Client: I want to understand the surface this binder covers. The target is a DUF3225 domain-containing protein from Bacteria, and the binder is a 63-residue minibinder.
Target sequence: MFWDSSHAVRFGAAENLYGSEEISAFRRARPGVNLARTINRLEIVTFGRDFGSVTLEFSRELAGRTIHGRQSQCWVRLNEGWRIVSAHVSLLP
Starting binder sequence: SKLKAAAELLKEVLKAFFKSMNLKFTATVTGSRLTVTTAEGTKTTLYAADADEELEVEEEEEN

Co-folded model of the target and the binder:
């Protein structure tokens, strides 16, 4: 769940999305939803009661090849629950 | 206790993260550690970042 704000940011492997509206439009237009991924490593750290940092390495299958990537996310606890305020995804060569 | 509270906070963030990925998982809290197992059987261990700085038993009266 991304924070519903014009200040939420998602950098994908090939796109930069500024604001919840761009993020939502991108997710709706993308063929296939988030495909199954294997999480190979996961780090979660909290500071205070309302902030969490999630950092992970993942892999997935694409056309018979294994694609490796990594992701970091900043989570905050809001009245409606935990929301992603910033996310960054990159692929390894 | 602070240690238990930190582990439960990690678990909350973990749940939100896995829900956002639509992935199944199980998680077990042991002390300041959270062991996560995915549907594929991958295991990982998470640590509460602030839990090791203050381990005081006298504070944890059962939350």
């Amino acid at each position: 769940m991304f924070w519903d704000s014009s200040h939420a940011v998602r950098f994908g492997a090939a796109e930069n999305l500024y604001g919840s509206e761009e993020i939502s439009a991108f997710r709706r237009a993308r063929p296939g939803v988030n495909l199954a991924r294997t999480i190979n490593r996961l780090e979660i750290v909290t500071f205070g009661r309302d902030f969490g940092s999630v950092t992970l390495e993942f892999s997935r299958e694409l056309a018979g090849r294994t694609i490796h990537g990594r992701q970091s996310q900043c989570w905050v606890r809001l009245n409606e629950g935990w929301r992603i305020v910033s996310a960054h995804v990159s692929l390894l060569p | 206790s602070k240690l238990k509270a930190a582990a439960e906070l990690l678990k909350e963030v973990l749940k939100a993260f896995f829900k956002s990925m639509n992935l199944k998982f199980t998680a077990t809290v042991t002390g300041s550690r959270l062991t996560v197992t995915t549907a594929e059987g991958t295991k990982t261990t998470l640590y509460a970042a602030d839990a090791d700085e203050e381990l005081e038993v006298e504070e944890e009266e059962e939350n």
What does the binder face there?

Consultant: Mostly a sheet. The target's strands offer a greasy patch: Ile39, Leu42, Ile44, Val54 and Leu56, with Trp75 and Trp82 beside it. Charged residues are scattered around it, among them Arg37, Arg41, Glu43, Arg49 and Arg77. The binder lays its first helix across this patch and brings its third strand, with the neighbouring loops, alongside. Everything here, poses and rankings alike, is a structure model's prediction that no experiment has checked.

Client: Start with Tyr47→His. Tyr47 sits on the binder's third strand, and its ring only just reaches the target's Ile44.

Consultant: As a predicted binder, this variant is level with the parent, which stays. His47 makes no steady contact with the target. The tyrosine had little contact to lose, which probably explains the small effect.

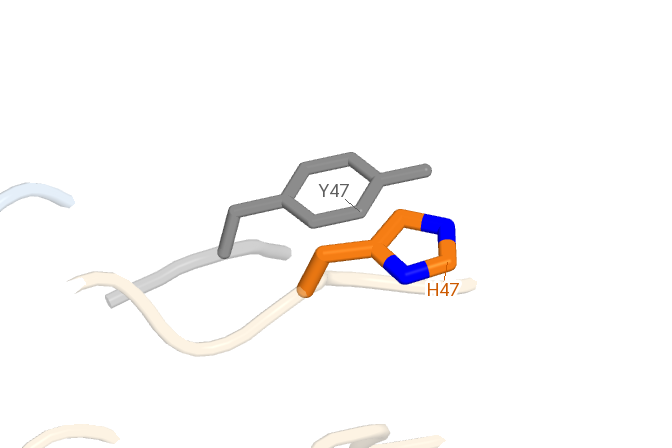
Tyr47→His in close-up, with the old side chain gray and the new one orange; no target residue, which would be blue, is close enough to be drawn. Only one of the repeated predictions is pictured each time, with dashes for its possible hydrogen bonds; only those that persist from model to model count as bonds in the text.

Client: One residue earlier on that strand, Leu46 packs against the target's Leu42 and Ile44. What does Leu46→Ala do?

Consultant: The parent keeps its place, because the variant is neither a better nor a poorer predicted binder. Ala46 still rests on Ile44 but no longer reaches Leu42, as expected of a smaller side chain. Nearby, the binder's Asp50 now packs on the target's Phe47 and hydrogen-bonds to the backbone of Gly48, which may offset the loss.

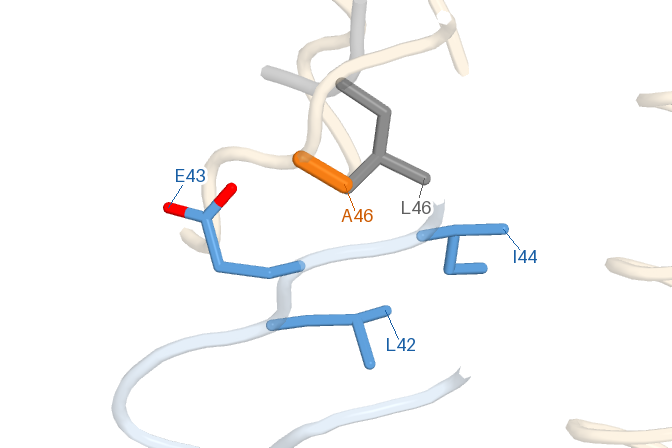
Leu46→Ala in close-up, with the target's Leu42, Glu43 and Ile44.

Client: Now a pair, Met21→Tyr/Thr44→Met. Met21, near the end of the helix, lies on the target's Arg37. Thr44, on the third strand, has only a marginal touch on Leu42.

Consultant: Again there is no real difference in predicted binding, and the parent stands. Tyr21 keeps the packing on Arg37 and adds a hydrogen bond to the target's Gln71, while Met44 packs on Ile39. Against that, the binder's Ser20 loses its contact with Trp75. The gains and the loss may roughly cancel.

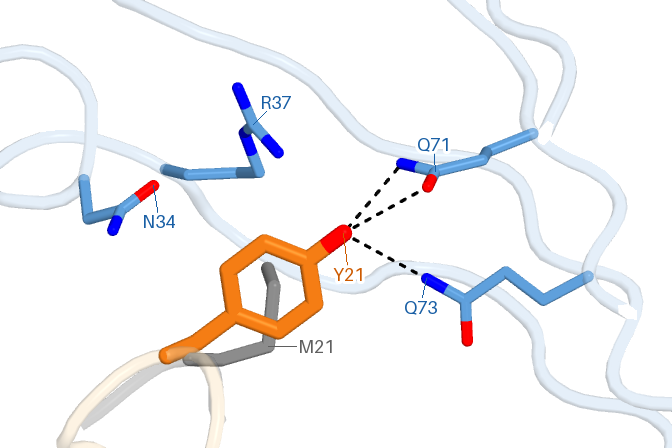
Met21→Tyr in close-up, with the target's Asn34, Arg37, Gln71 and Gln73.

Client: Take three together: Met21→Asp/Glu40→Thr/Tyr47→Trp. Met21 packs on Arg37, Glu40 in the loop before the third strand comes marginally near the same arginine, and Tyr47 grazes Ile44.

Consultant: This variant matches the parent as a predicted binder and does not replace it. None of the three new side chains holds a steady contact, and the binder shifts its pose. Leu9 trades Thr46 and Arg49 for Ile44 and Trp75, Ala5 moves onto Arg49, and Glu12 gives up its salt bridge with Arg77. The contacts don't show why the ranking holds steady.

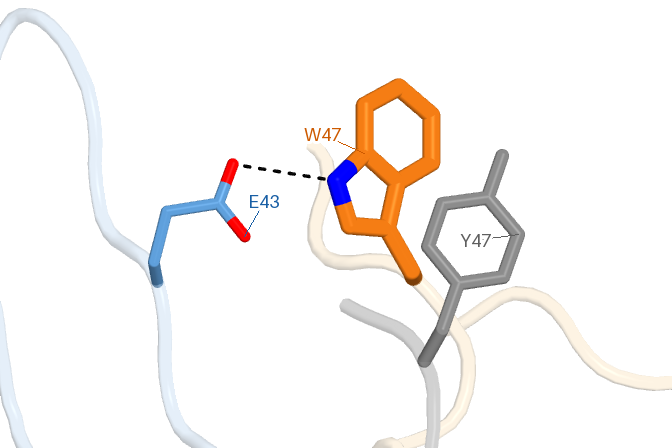
Tyr47→Trp in close-up, with the target's Glu43.

Client: Back to position 47 alone, with Tyr47→Glu. The tyrosine's only neighbour on the target is Ile44, at the margin.

Consultant: No change in predicted binding worth the name, so the parent remains. Glu47 has no steady contact. Even a negative charge seems to be tolerated, presumably because this side chain is not buried against the target.

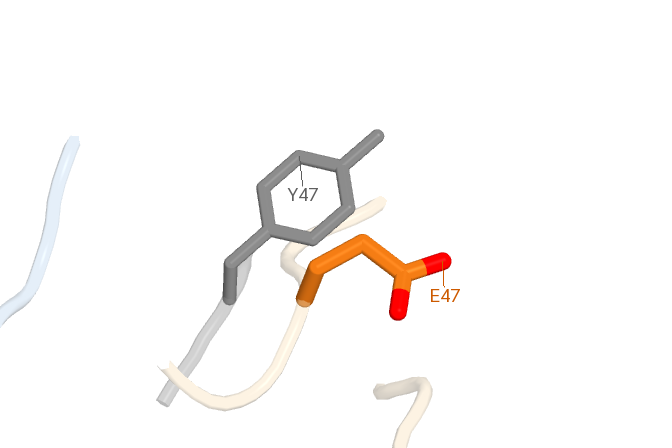
Tyr47→Glu in close-up; no target residue is close enough to be drawn.

Client: On the helix, Leu10 packs on the target's Ile44. How does Leu10→Met fare?

Consultant: It holds even with the parent in predicted binding, and the parent carries on. Met10 stays on Ile44, one flexible greasy side chain standing in for another. Around it, the binder's Val13 gains Gly52 and Trp75, while Phe17 loses Leu42.

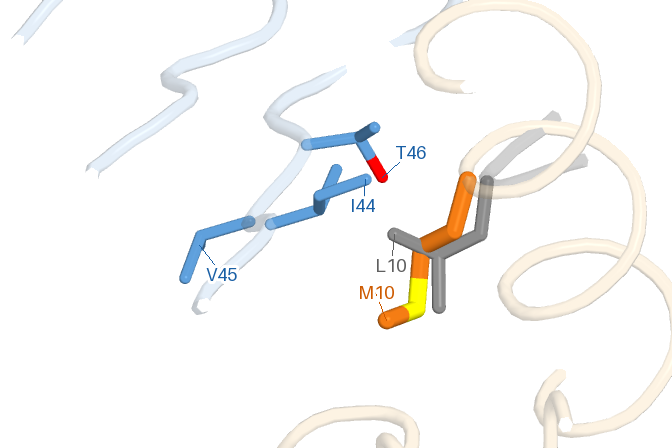
Leu10→Met in close-up, with the target's Ile44, Val45 and Thr46.

Client: Phe17 looks central. From the helix it packs on five target residues: Ile39, Leu42, Val54, Leu56 and Gln73. What about Phe17→Val?

Consultant: Despite the smaller side chain, the variant is on a par with the parent as a predicted binder. The parent stays. Val17 touches only Val54 and Trp75. So much lost packing might be expected to cost something, and the contacts don't explain why it doesn't.

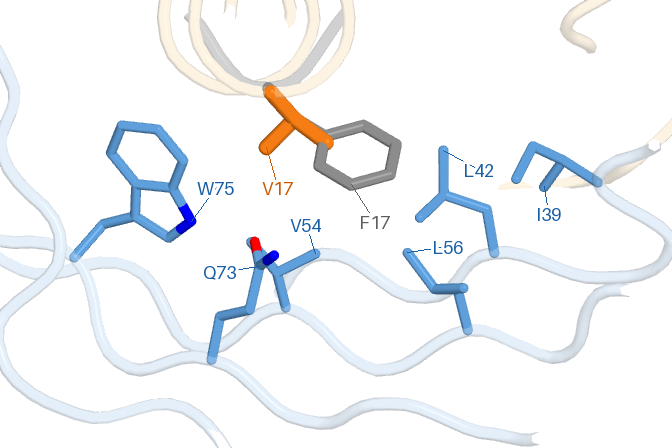
Phe17→Val in close-up, with the target's Ile39, Leu42, Val54, Leu56, Gln73 and Trp75.

Client: Another triple: Val13→Met/Thr42→Ala/Thr44→Ile. Val13, on the helix, packs on Ile44 and Trp82. Thr42, in the loop before the third strand, is just within reach of Thr38 and Ile39, and Thr44 is at the edge of Leu42.

Consultant: This one is a better predicted binder, and it becomes the new parent. Met13 covers Ile44, Gly52, Trp75 and Trp82, Ala42 packs on Ile39, and Ile44 of the binder packs on the target's Leu42. Glu12 loses its salt bridge with Arg77 and its hydrogen bond to Trp82, so the design seems able to do without them. More greasy contact is the likely benefit, but the three changes can't be separated.

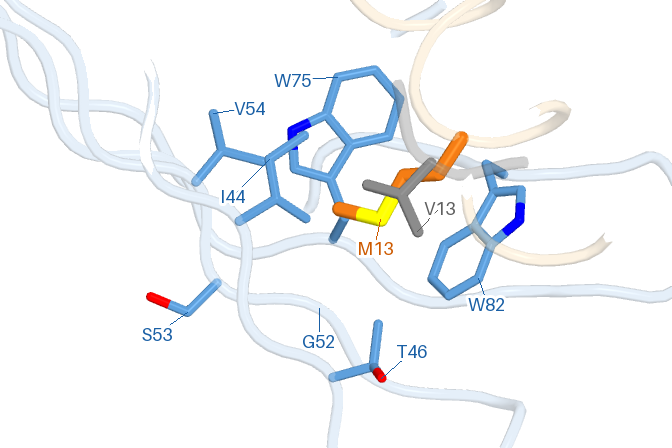
Val13→Met in close-up, with the target's Ile44, Thr46, Gly52, Ser53, Val54, Trp75 and Trp82.

Client: With that parent, Leu46 on the third strand packs on the target's Ile44 only. Does Leu46→Phe do more?

Consultant: It is a poorer predicted binder, so the parent is kept. Phe46 does touch both Leu42 and Ile44, but contacts elsewhere go: Leu10 leaves Thr46, and Glu40 loses its packing on Thr38 and its hydrogen bond to the backbone of Ile39. The bulkier ring may be disturbing its surroundings.

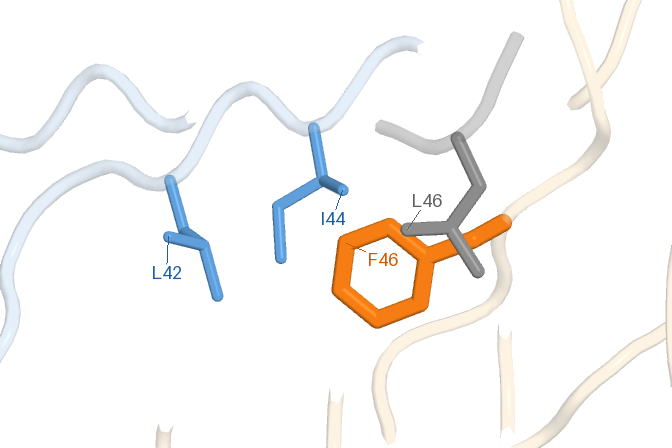
Leu46→Phe in close-up, with the target's Leu42 and Ile44.

Client: Lys19 is on the helix and has no steady contact with the target. What follows from Lys19→Ala?

Consultant: Very little: predicted binding is about the same, and the parent is unchanged. Ala19 has no steady contact either. The backbone of the binder's Met21 loses a hydrogen bond to Arg37, apparently without much cost.

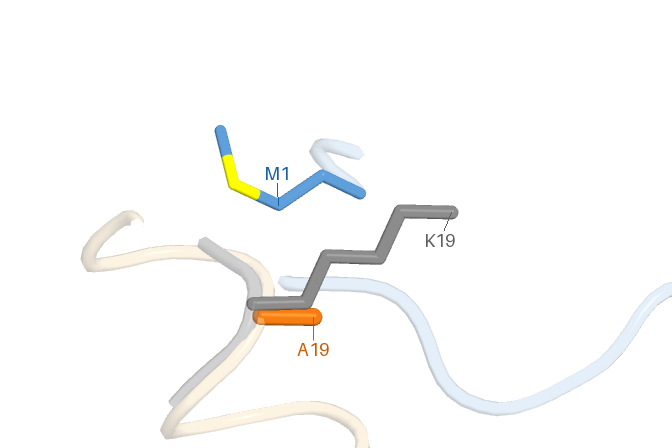
Lys19→Ala in close-up, with the target's Met1.

Client: Next, Phe17→Leu/Ala42→Gly/Ala48→Glu. Phe17 now packs on Leu42, Val54, Leu56, Gln73 and Trp75. Ala42 packs on Ile39, and Ala48, on the third strand, comes only marginally near Thr46.

Consultant: The variant is a far poorer predicted binder, and the parent stays. The model no longer settles on a placement for it, so no new contacts can be trusted. A smaller side chain at 17, a lost methyl at 42 and a new charge at 48 could each contribute, but nothing here tells them apart.

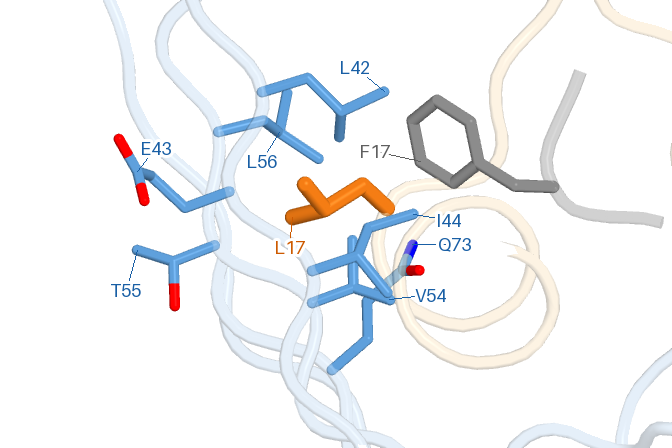
Phe17→Leu in close-up, with the variant laid onto the earlier design's pose and the target's Leu42, Glu43, Ile44, Val54, Thr55, Leu56 and Gln73.

Client: And Phe17→Tyr/Glu40→His? Phe17 has the same five neighbours. Glu40 packs on Thr38 and Ile39, and its side chain hydrogen-bonds to the backbone of Ile39.

Consultant: Predicted binding is far poorer here too, and the parent holds. Once more there is no reliable pose from which to read contacts. Tyrosine brings a polar hydroxyl into a mostly greasy pocket, and histidine replaces a side chain that was hydrogen-bonded. Either could hurt, and the pair doesn't say which.

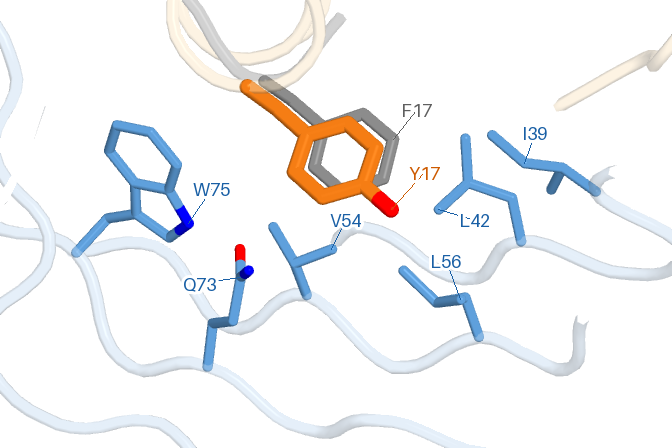
Phe17→Tyr in close-up, with the target's Ile39, Leu42, Val54, Leu56, Gln73 and Trp75.

Client: Thr45 is on the third strand. Its backbone pairs with the target's Leu42 and Ile44, and its side chain packs on and hydrogen-bonds to Glu43. What does Thr45→Arg change?

Consultant: It makes a better predicted binder, and the variant takes over as the parent. The backbone pairing survives, and Arg45 still packs on Glu43 while forming a salt bridge with it. That attraction of opposite charges is the likely gain, even though the target's Arg41, of like charge, is close by.

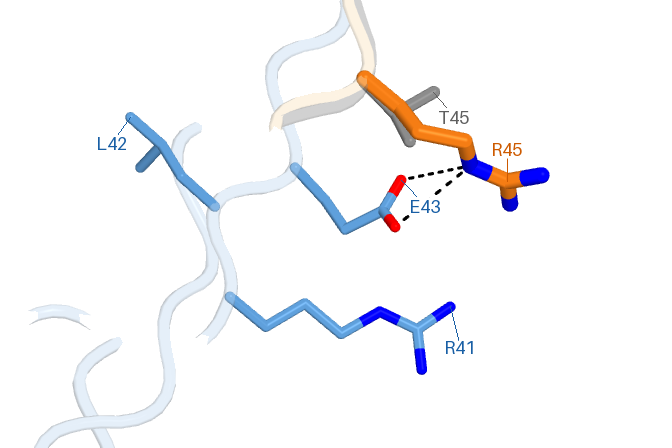
Thr45→Arg in close-up, with the target's Arg41, Leu42 and Glu43.

Client: In this parent the helix's Lys19 packs on the target's Met1. Try Lys19→Arg.

Consultant: Nothing much moves in predicted binding, and the parent stays put. Arg19 loses the touch on Met1, and the binder's Lys43 no longer packs on Arg41. The positive charge is the same as before, and the position seems to matter little.

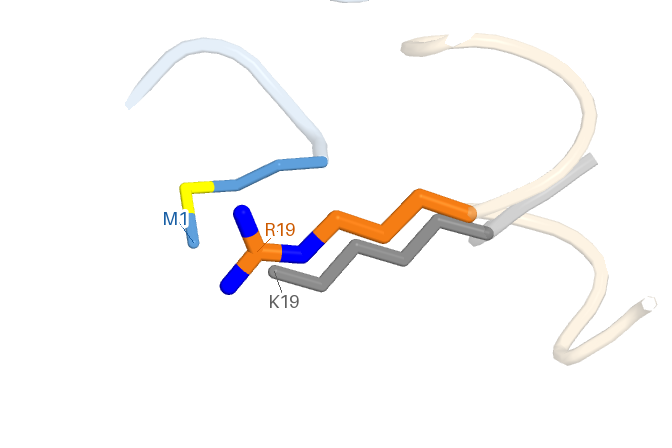
Lys19→Arg in close-up, with the target's Met1.

Client: Then Asn22→Gln/Tyr47→Ile/Ala49→Gln. Asn22, in the loop after the helix, is marginally near Asn34. The backbone of Tyr47 pairs with Ile44 and Thr46, and its side chain packs on Val45. Ala49, just past the strand, pairs through its backbone with Thr46 and packs on Phe47.

Consultant: That combination is a poorer predicted binder, leaving the parent in place. Yet Ile47 and Gln49 keep all of those contacts, and Gln22 merely shifts to a faint touch on Val33. Leu9 gains Thr46, while Asp50 loses its packing on Phe47. These differences are too small to explain the drop or to assign it to one change.

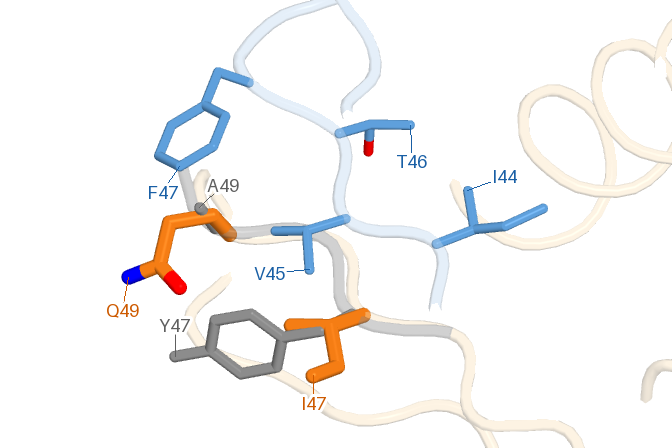
Tyr47→Ile and Ala49→Gln in close-up, with the target's Ile44, Val45, Thr46 and Phe47.

Client: Leu14, in the middle of the helix, packs on the target's Ile44. What happens with Leu14→Lys?

Consultant: Predicted binding becomes far poorer, and the parent survives. Lys14 finds no steady contact and the pose shifts. Glu40 leaves Thr38, Lys43 leaves Arg41, and Ala42 swaps Ile39 for Asn40. The likely reason is that a charged side chain is a bad match for greasy Ile44.

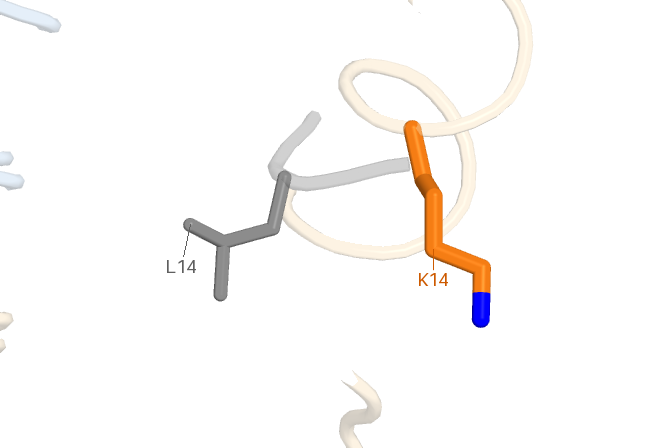
Leu14→Lys in close-up, with the old binder laid onto the new pose; no target residue is close enough to be drawn.

Client: Now Leu10→Phe/Leu23→Lys. On the helix, Leu10 packs on the target's Thr46. Leu23, in the loop after the helix, packs on Ile39.

Consultant: The pair is a far better predicted binder and becomes the parent. Phe10 spans both Ile44 and Thr46, and the side chain of Lys23 hydrogen-bonds to the backbone of Arg37. Met13 picks up Thr46 but loses Gly52 and Trp75, and Met21 loses Arg37. A larger greasy surface and a new polar contact are both plausible causes, and their shares are unknown.

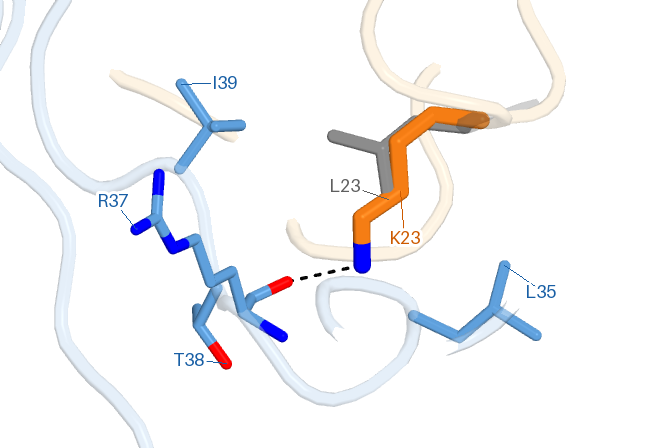
Leu23→Lys in close-up, with the target's Leu35, Arg37, Thr38 and Ile39.

Client: That leaves Met13, on the helix, touching Ile44, Thr46 and Trp82. What does Met13→Leu do?

Consultant: By itself it gives a better predicted binder, which replaces the parent. Leu13 packs on Trp75 and Trp82 instead, and both Phe18 and Met21 gain contact with Ile39. Leucine is greasy too, and probably suits the two tryptophans in this setting.

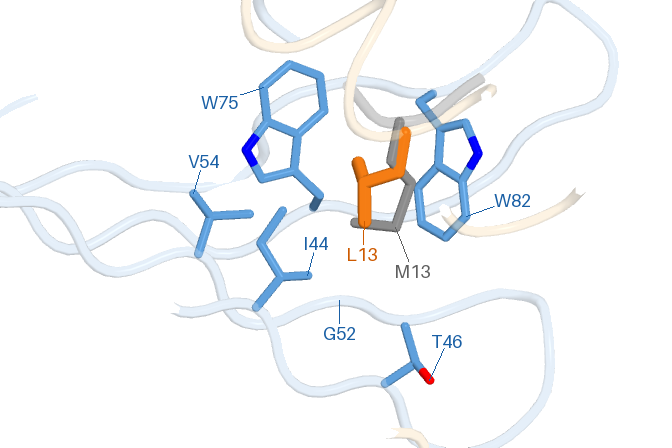
Met13→Leu in close-up, with the target's Ile44, Thr46, Gly52, Val54, Trp75 and Trp82.

Client: So which design comes out on top, and how does it differ from the start?

Consultant: This latest one is the best of all, and a far better predicted binder than the starting design. It carries Leu10→Phe, Val13→Leu, Leu23→Lys, Thr42→Ala, Thr44→Ile and Thr45→Arg.
Best design sequence: SKLKAAAELFKELLKAFFKSMNKKFTATVTGSRLTVTTAEGAKIRLYAADADEELEVEEEEEN

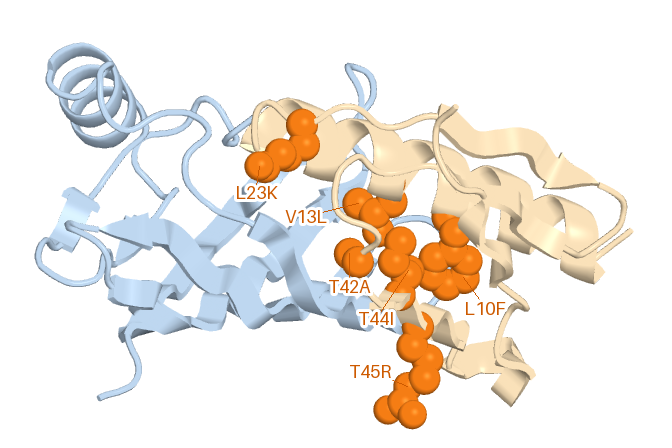
The whole complex of the best design, with the target pale blue, the binder pale orange and the side chains that differ from the start shown as orange spheres.

Client: What does this target want from a binder, then?

Consultant: The predictions favor a greasy helix face. Leu9, Phe10, Leu13, Leu14, Ala16, Phe17 and Phe18 cover the patch from Ile39 to Trp82. Position 14 gives the clearest warning: a lysine there, tested alone, is strongly disfavored. At 13, leucine beats methionine in a direct swap. At 10, methionine matches leucine in the starting design, while phenylalanine looks promising but came together with Lys23.

Client: And Phe17?

Consultant: Keep it, with some doubt. It has the widest contacts of any side chain in the best design, yet valine did equally well in the starting design. Leucine and tyrosine appear only in failed combinations.

Client: What about the strand and its loops?

Consultant: They want backbone pairing along the target's strand, with side chains chosen to match their neighbours. Arg45 opposite Glu43 is favored on its own evidence. Ala42 and Ile44 of the binder add greasy contact, but arrived together with a change at 13. At 46, keep leucine: alanine was tolerated in the starting design, and phenylalanine did worse in a later one. Glu40 and Lys23 both hydrogen-bond to the target's backbone and are worth keeping, though neither was tested alone.

Client: Where is there freedom?

Consultant: Position 19 accepts alanine or arginine with little effect. At 47, histidine and glutamate each changed little in the starting design, though isoleucine was part of a poorer trio later. Above all, avoid placing a charge against Ile44, and avoid assuming that more contacts at one position mean a better predicted binder: Phe46 gained a contact and still lost ground.